# Nanobody substitutions against a Pseudomonas DUF7683 domain-containing protein

Target sequence: MKHVIEVFDRQTEDLLLTVDVPASRRKALRALMNWQQPDDEFDGHDLSSEQVKVLEDWTGKSLLGANNVVQLVCTE

Starting nanobody, numbered sequentially along the chain: EVQLVESGGGLVQAGGSLRLSCAASGFTSSILLFTWYRQAPGKEREWVAAITNDGDTEYADSVKGRFTISRDNSKNTVYLQMNSLKPEDTAVYYCNVIEIFSRRDIKNYWGQGTQVTVSS

Modelled complex:
């Protein structure tokens, strides 16, 4: 199971950036997302700005922006 | 209000041990994710270890097998037991708490840090 952060331009909907969530963060990610149902972790999720800031801390990448839409998706 | 108080830092020789504590208070949610980060001079802040509300733990590869994160839920306190310390472990260690209210509603808190210095 692999989770990827996708950053889109809000206006054009172009994909601007993808960043892998490290496998060493899988349990912390499940906690961060507060997934309650078995299928939740396989779905795509729009992230709040506070969640994005945490993911910036985990990945070292700039993700947050006024014109950015940030989603978490499962690719495997 | 919300308070995070780190303690347990200090000077230790390589091969030694230290135990860091993070005492957390003032939270209204019972779901807390605790993380230790560290930052050495001139470097980016590094994720070290995390413990979930359910007691699951995760570690950075650089500390796995040497560091142990644990929590005492009765005190809302998290510990980082650091064994077999190396000079490259020298850093300011920060306690981070994520307070989780709902699927997208979280608050993120940082302590002021505690210095760990490992001499060779």
């Amino acid at each position: 199971m692999k989770h990827v952060i996708e950053v889109f331009d809000r206006q054009t909907e172009d994909l601007l950036l993808t960043v892998d969530v490290p496998a060493s963060r899988r349990k912390a990610l499940r906690a961060l997302m507060n997934w309650q149902q078995p299928d939740d972790e396989f779905d795509g999720h729009d992230l709040s700005s506070e969640q994005v800031k945490v993911l910036e801390d985990w990945t070292g990448k700039s993700l947050l922006g006024a014109n950015n839409v940030v989603q978490l998706v499962c690719t495997e | 209000e919300v308070q995070l108080v780190e303690s347990g830092g200090g000077l230790v020789q390589a091969g030694g041990s230290l135990r860091l504590s993070c005492a957390a208070s003032g939270f209204t949610s019972s779901i807390l994710l605790f993380t230790w980060y560290r930052q050495a001079p001139g470097k980016e802040r590094e994720w070290v270890a995390a413990i979930t509300n359910d007691g699951d733990t995760e570690y950075a590869d650089s500390v796995k097998g040497r560091f142990t994160i644990s929590r005492d839920n009765s005190k809302n306190t998290v510990y980082l037991q650091m064994n077999s310390l190396k000079p490259e472990d020298t850093a300011v260690y920060y306690c981070n708490v994520i307070e989780i209210f709902s699927r997208r509603d979280i608050k993120n808190y940082w302590g002021q840090g505690t210095q760990v210095t490992v001499s060779s």

All structures and binding effects here are model predictions, not experimental findings.

## Round 1: E58Q

We begin with E58Q, and predicted binding worsens. The binder's E58, in CDR2, lies against target R25 and K27 and hydrogen-bonds to the backbone of R26, K27 and A28, where a helix begins. Glutamine keeps the packing, but its backbone partners become S24, K27 and A28. Exposed amides at the start of a helix suit a carboxylate, especially with basic residues around, so the lost charge is the likely cost.

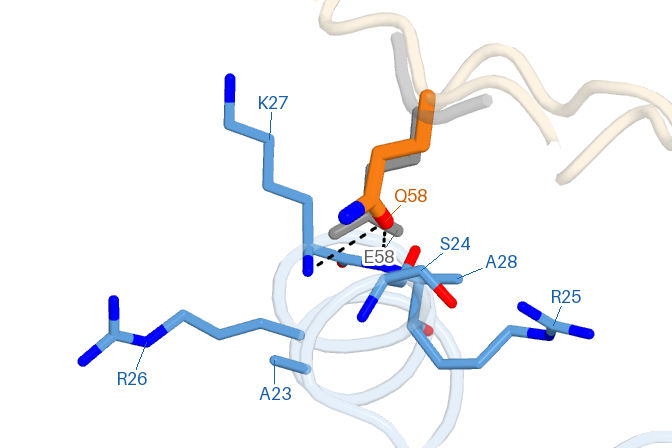
E58Q beside target residues A23 to A28, with the old side chain gray, the new one orange and the target's residues blue. The close-ups each come from a single predicted structure, whose polar contacts are dashed; some don't hold up in repeat predictions, and the text doesn't count them.

## Round 2: R103F

The binder with R103F is predicted to be comparable to the parent. In CDR3, R103 uses its backbone to hydrogen-bond to target Q51, whereas phenylalanine packs against target M33 and H45. Elsewhere, the binder's E58 gains a salt bridge to target R25. The trade appears even, and we keep the parent.

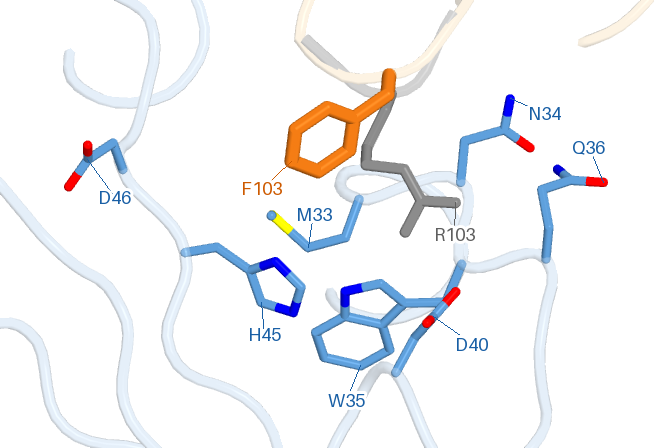
R103F with target M33, N34, D40 and H45 among the surrounding residues.

## Round 3: N108F

The effect of N108F, judged against the parent, is a reduction in predicted binding. This CDR3 asparagine only grazes target V54 and D57. The ring does settle on V54, but the binder's Y37 loses its hydrogen bond to target W58, and its T52 and I98 leave target A31 and L32. The extra bulk may unsettle the fit.

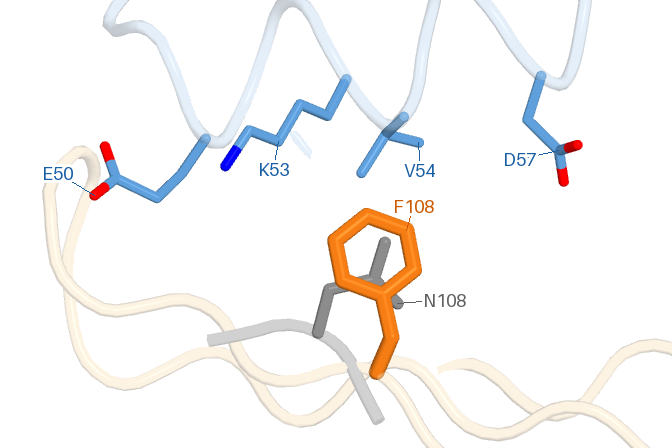
N108F beside target E50, K53, V54 and D57.

## Round 4: N53S/R104Y

Under N53S/R104Y, predicted affinity holds steady. Neither residue at CDR2 position 53 makes lasting contact. In CDR3, the backbone hydrogen bond from R104 to target S48 gives way to tyrosine packing on that serine. The binder's Y37 and T52 lose contacts while its W47, T57 and E58 gain some, and the parent stays.

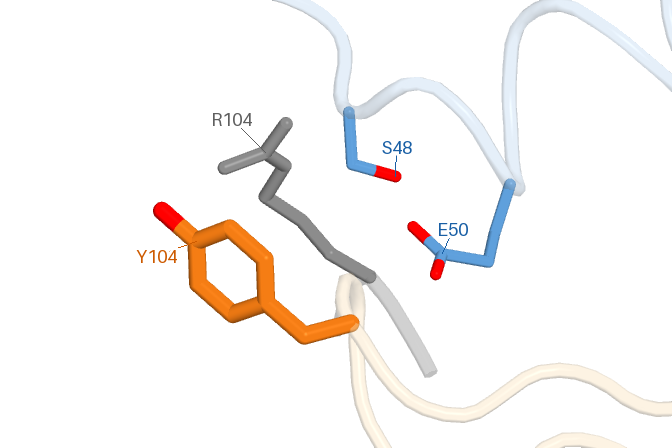
R104Y near target S48 and E50, with the old binder laid onto the new pose.

## Round 5: D56K

Next comes D56K, and modelled binding worsens. Both side chains, in CDR2, rest against target K27, but lysine puts like charges together, which is plausibly unfavorable. The binder's Y37, T52 and I98 also lose contacts, although a few others form.

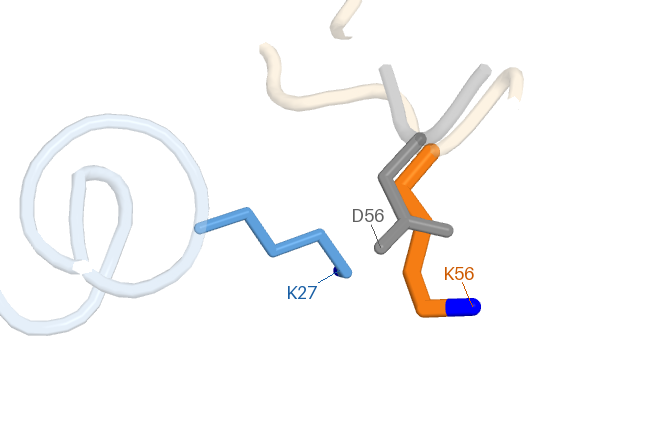
D56K next to target K27.

## Round 6: I98V

With I98V, the binder is predicted to be stronger than the parent. The CDR3 isoleucine touches target L32 and V54. Valine keeps only V54, while the binder's framework W110 comes to rest on target D57. Removing one carbon may let the neighboring surface seat better. This design becomes the parent.

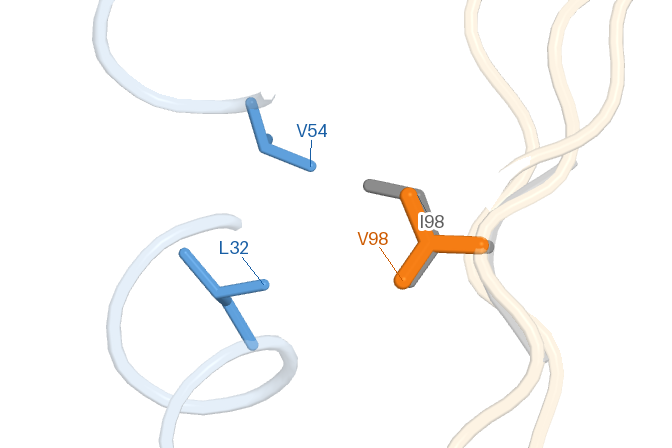
I98V with target L32 and V54.

## Round 7: E58K

The effect of E58K on computed binding is a large reduction. Where glutamate held the backbone of target R26 to A28, lysine yields no reliable pose. Repulsion is a reasonable inference, since a positive charge would face both the helix amides and target R25 and K27.

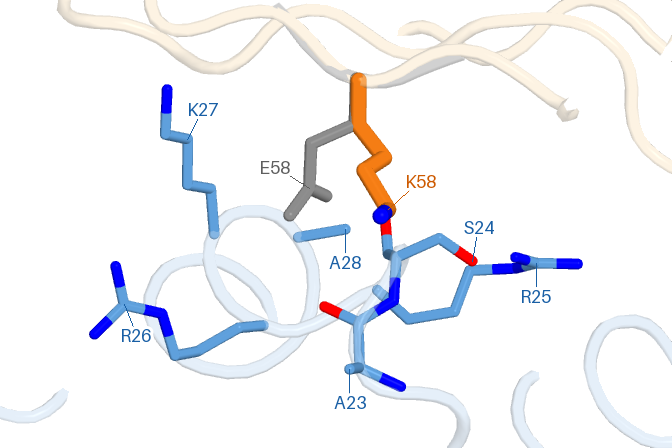
E58K laid onto the earlier design's pose, near target A23 to A28.

## Round 8: R103P

Under R103P, predicted affinity goes up. In this parent, R103 has a salt bridge to target D40 as well as its backbone bond to Q51. Proline gives up both and makes a backbone hydrogen bond to target S48. The binder's E58 gains a salt bridge to R25, while its T52, I100 and R104 lose contacts. Since phenylalanine was neutral here, arginine seems dispensable, and proline may help by restraining the loop. We carry it forward.

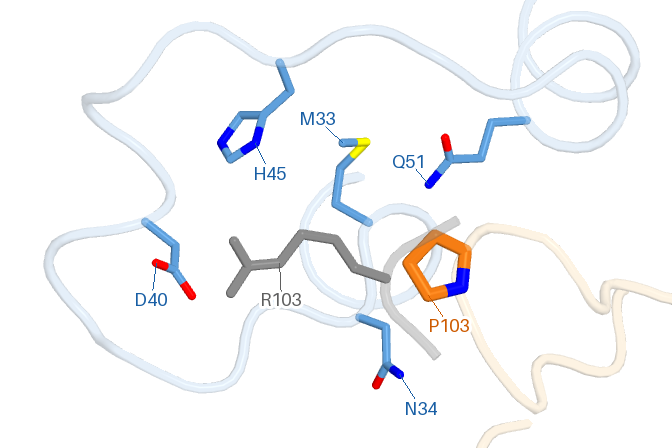
R103P with target M33, N34, D40, H45 and Q51.

## Round 9: I100L/I106V

For the CDR3 pair I100L/I106V, predicted binding improves. Position 100 moves from target A31 to N34, and valine at 106 keeps isoleucine's packing on target E50 and Q51. The binder's L32 and T52 now touch target A31, and its Y37 regains the bond to target W58, though the E58 salt bridge goes. These modest changes of shape seem to adjust the seating, but we cannot credit either alone. Both enter the parent.

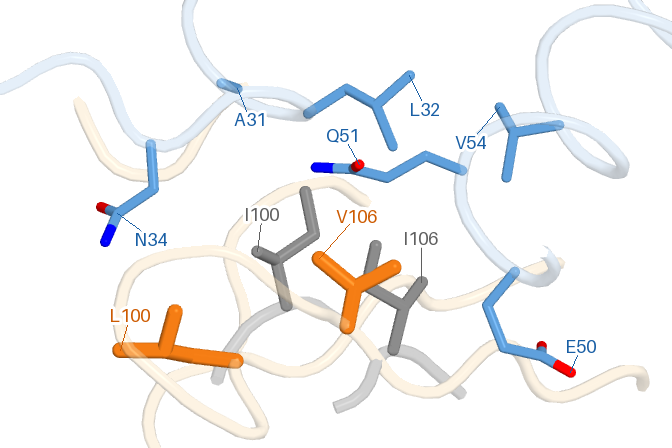
I100L and I106V with target A31, L32, N34, E50, Q51 and V54.

## Round 10: L32I

The binder with L32I is expected to be weaker than the parent. Its CDR1 leucine packs on target A31, whereas isoleucine only brushes A31 and the target's own L32. Branching closer to the backbone probably spoils the fit, and a new contact from the binder's V106 to target L32 does not compensate.

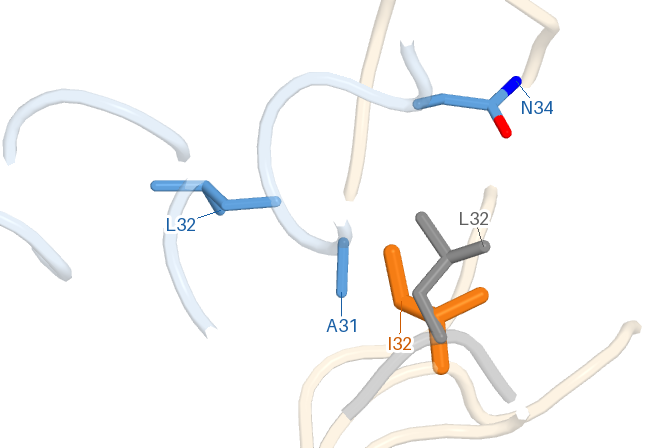
Binder L32I facing target A31, L32 and N34.

## Round 11: E58Q/R104L

Against the parent, E58Q/R104L brings a large reduction in predicted binding. No dependable pose emerges. R104 had only marginal contact with target S48 and Q51, while E58 held the start of the helix. Round 1 makes the glutamine a suspect, but the leucine's share is unresolved.

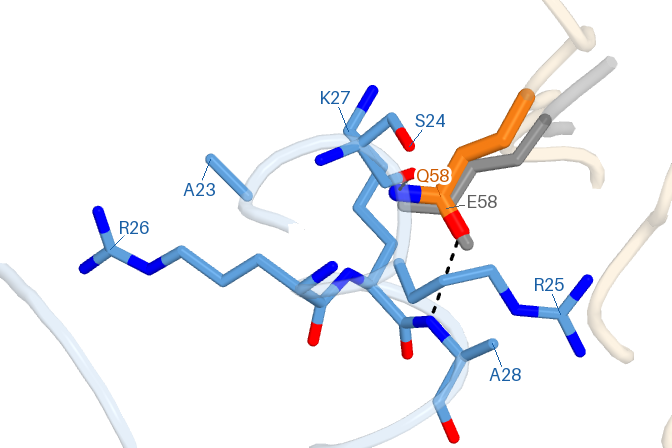
E58Q near target A23 to A28.

## Round 12: D105Y

Under D105Y, modelled affinity goes down sharply. The CDR3 aspartate hydrogen-bonds to target S48. Tyrosine instead leans on target E50, and the binder's V106 loses target Q51. A short polar side chain apparently positions this loop in a way the ring cannot.

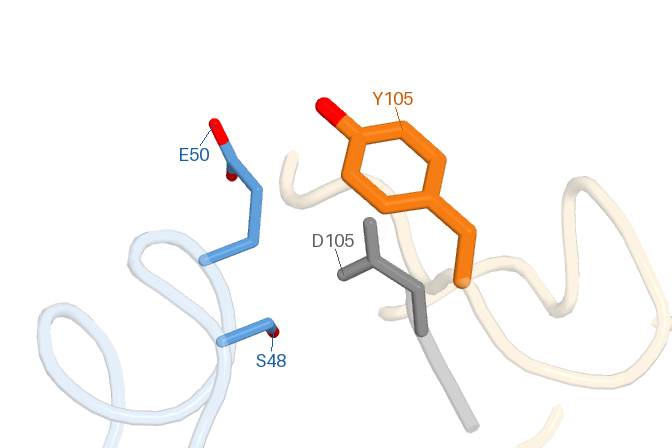
D105Y beside target S48 and E50.

## Round 13: R104Y/D105Y

Turning to R104Y/D105Y, predicted binding worsens greatly. Y104 finds no stable partner, and Y105 scarcely reaches target E50, with the S48 hydrogen bond gone. The binder's V106 loses both E50 and Q51. D105Y alone was already very costly, and the second tyrosine does not rescue it.

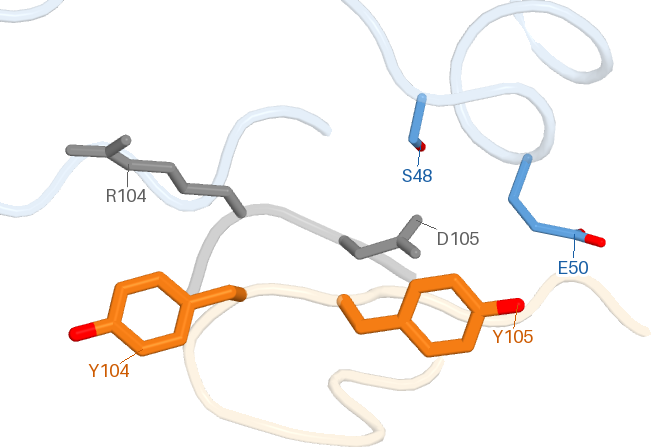
R104Y and D105Y with target S48 and E50.

## Round 14: E58D

With E58D, the binder is predicted to be weaker than the parent. Aspartate keeps the charge but only touches target S24, losing the backbone bonds to R26 through A28. The binder's N108 also loses its backbone bond to target E50. Taken with glutamine and lysine, this suggests that the site needs both the charge and the reach of glutamate.

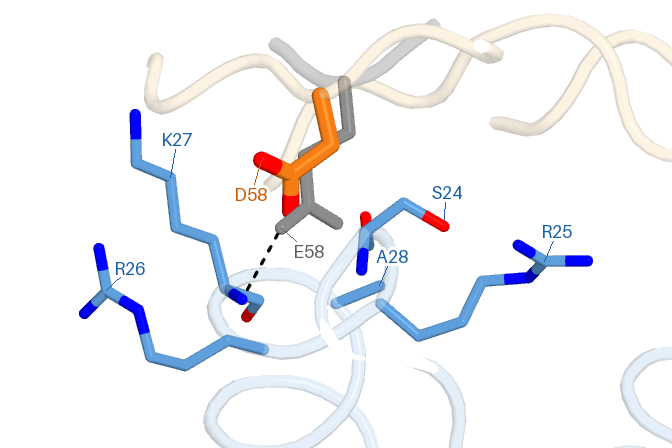
E58D beside target S24 to A28.

## Round 15: D56L

The effect of D56L on predicted binding is neutral. Leucine packs on target K27 as aspartate did, and the binder's T57 adds a backbone hydrogen bond to that lysine. A negative charge therefore seems optional here, even though a positive one was unfavorable. The parent is retained.

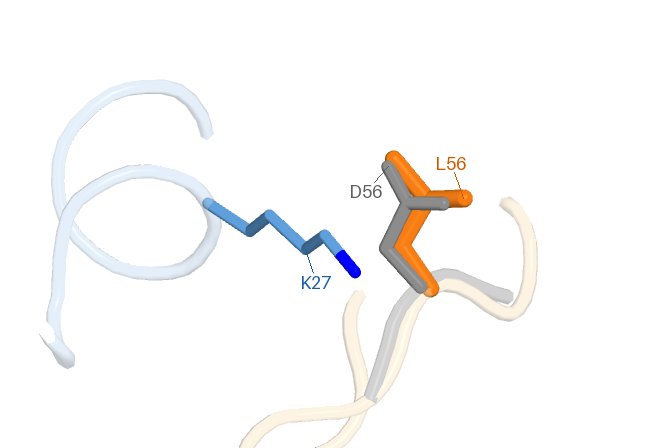
D56L next to target K27.

## Round 16: V106K

Under V106K, computed affinity falls steeply. Valine sat on target E50 and Q51. Lysine appears in a different pose, packing on target F42 and D43 and forming a salt bridge with D43. That bridge comes with departure from the parent's arrangement, which suggests that the original site prefers a compact nonpolar residue.

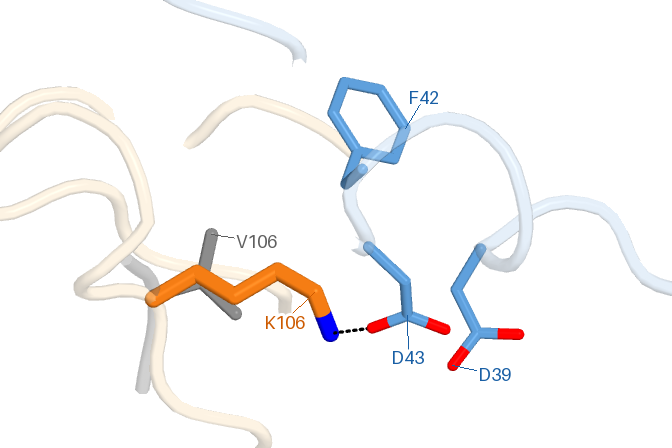
V106K with target D39, F42 and D43, the old binder laid onto the new pose.

## Round 17: T57E/N108K

With T57E/N108K, predicted binding worsens markedly. The binder's T57 grazed target K27, and glutamate finds no steady contact. N108's backbone bond to target E50 is replaced by lysine salt bridges to target D39 and D43. The pose shifts, breaking the framework links from Y37 to target W58 and from R45 to target D57. The acidic patch may draw the lysine away, though neither substitution is tested alone.

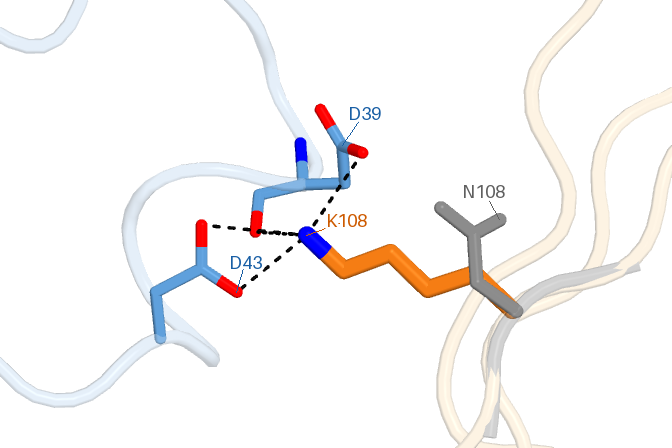
N108K with target D39 and D43, the old binder laid onto the new pose.

## Round 18: L33P/V106W

The binder with L33P/V106W is predicted to be far weaker than the parent. Its L33, in CDR1, covered target A28 and A31, and V106 covered target E50 and Q51. The variant has no credible pose. Proline could distort the backbone and tryptophan could crowd the helix, but we cannot separate them.

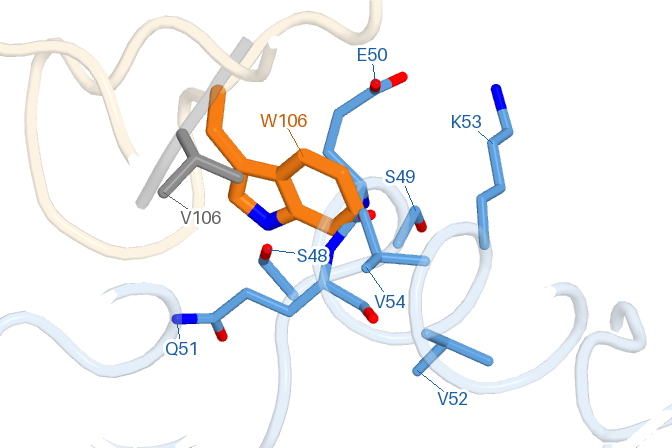
V106W laid onto the earlier design's pose, against target S48 to V54.

## Round 19: D56W

Relative to the parent, D56W reduces predicted binding. Tryptophan packs on target K27 just as aspartate did, so the contacts do not explain the loss. With leucine tolerated, size is a possible cause.

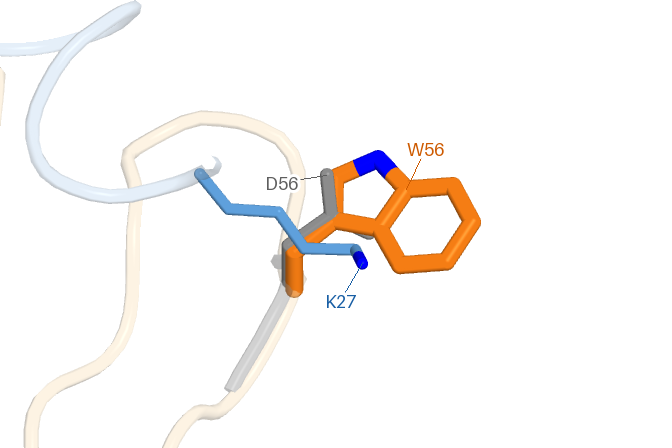
D56W next to target K27.

## The resulting design

The best design is the round 9 parent, carrying I98V/I100L/R103P/I106V. It is predicted to bind far better than the starting nanobody, with a confidently modelled interface.

Final sequence: EVQLVESGGGLVQAGGSLRLSCAASGFTSSILLFTWYRQAPGKEREWVAAITNDGDTEYADSVKGRFTISRDNSKNTVYLQMNSLKPEDTAVYYCNVVELFSPRDVKNYWGQGTQVTVSS

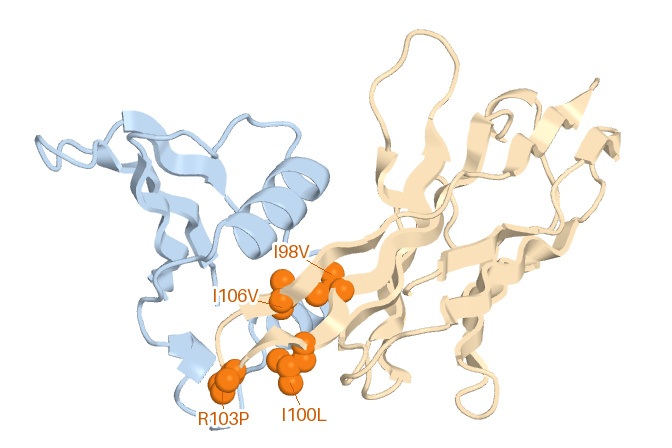
The whole final complex, with the target pale blue, the binder pale orange and the side chains that differ from the start as orange spheres.

## What this target wants

The predictions favor glutamate at binder position 58, reaching the backbone of target R26 to A28, and every replacement tried fares worse. Beside it, position 56 accepts aspartate or leucine against target K27, but does less well with lysine or tryptophan. The binder's L32, L33 and T52 cover target A31, with leucine preferred to isoleucine at 32. Framework residues also carry the modelled interface: W47 lies on target R25, and Y37, R45 and W110 meet target D57, with Y37 also bonding to W58.

In CDR3, where all the retained substitutions lie, the predictions favor modest aliphatic side chains: valine at 98, and leucine at 100 together with valine at 106. They also favor proline at 103, aspartate at 105 to bond with target S48, and asparagine at 108, whose backbone meets target E50. They argue against aromatic rings at 105 and 108, and against lysine at 106 or, at least alongside T57E, at 108. Those lysines find salt bridges around target D39 and D43, but only in displaced poses with much weaker predicted binding.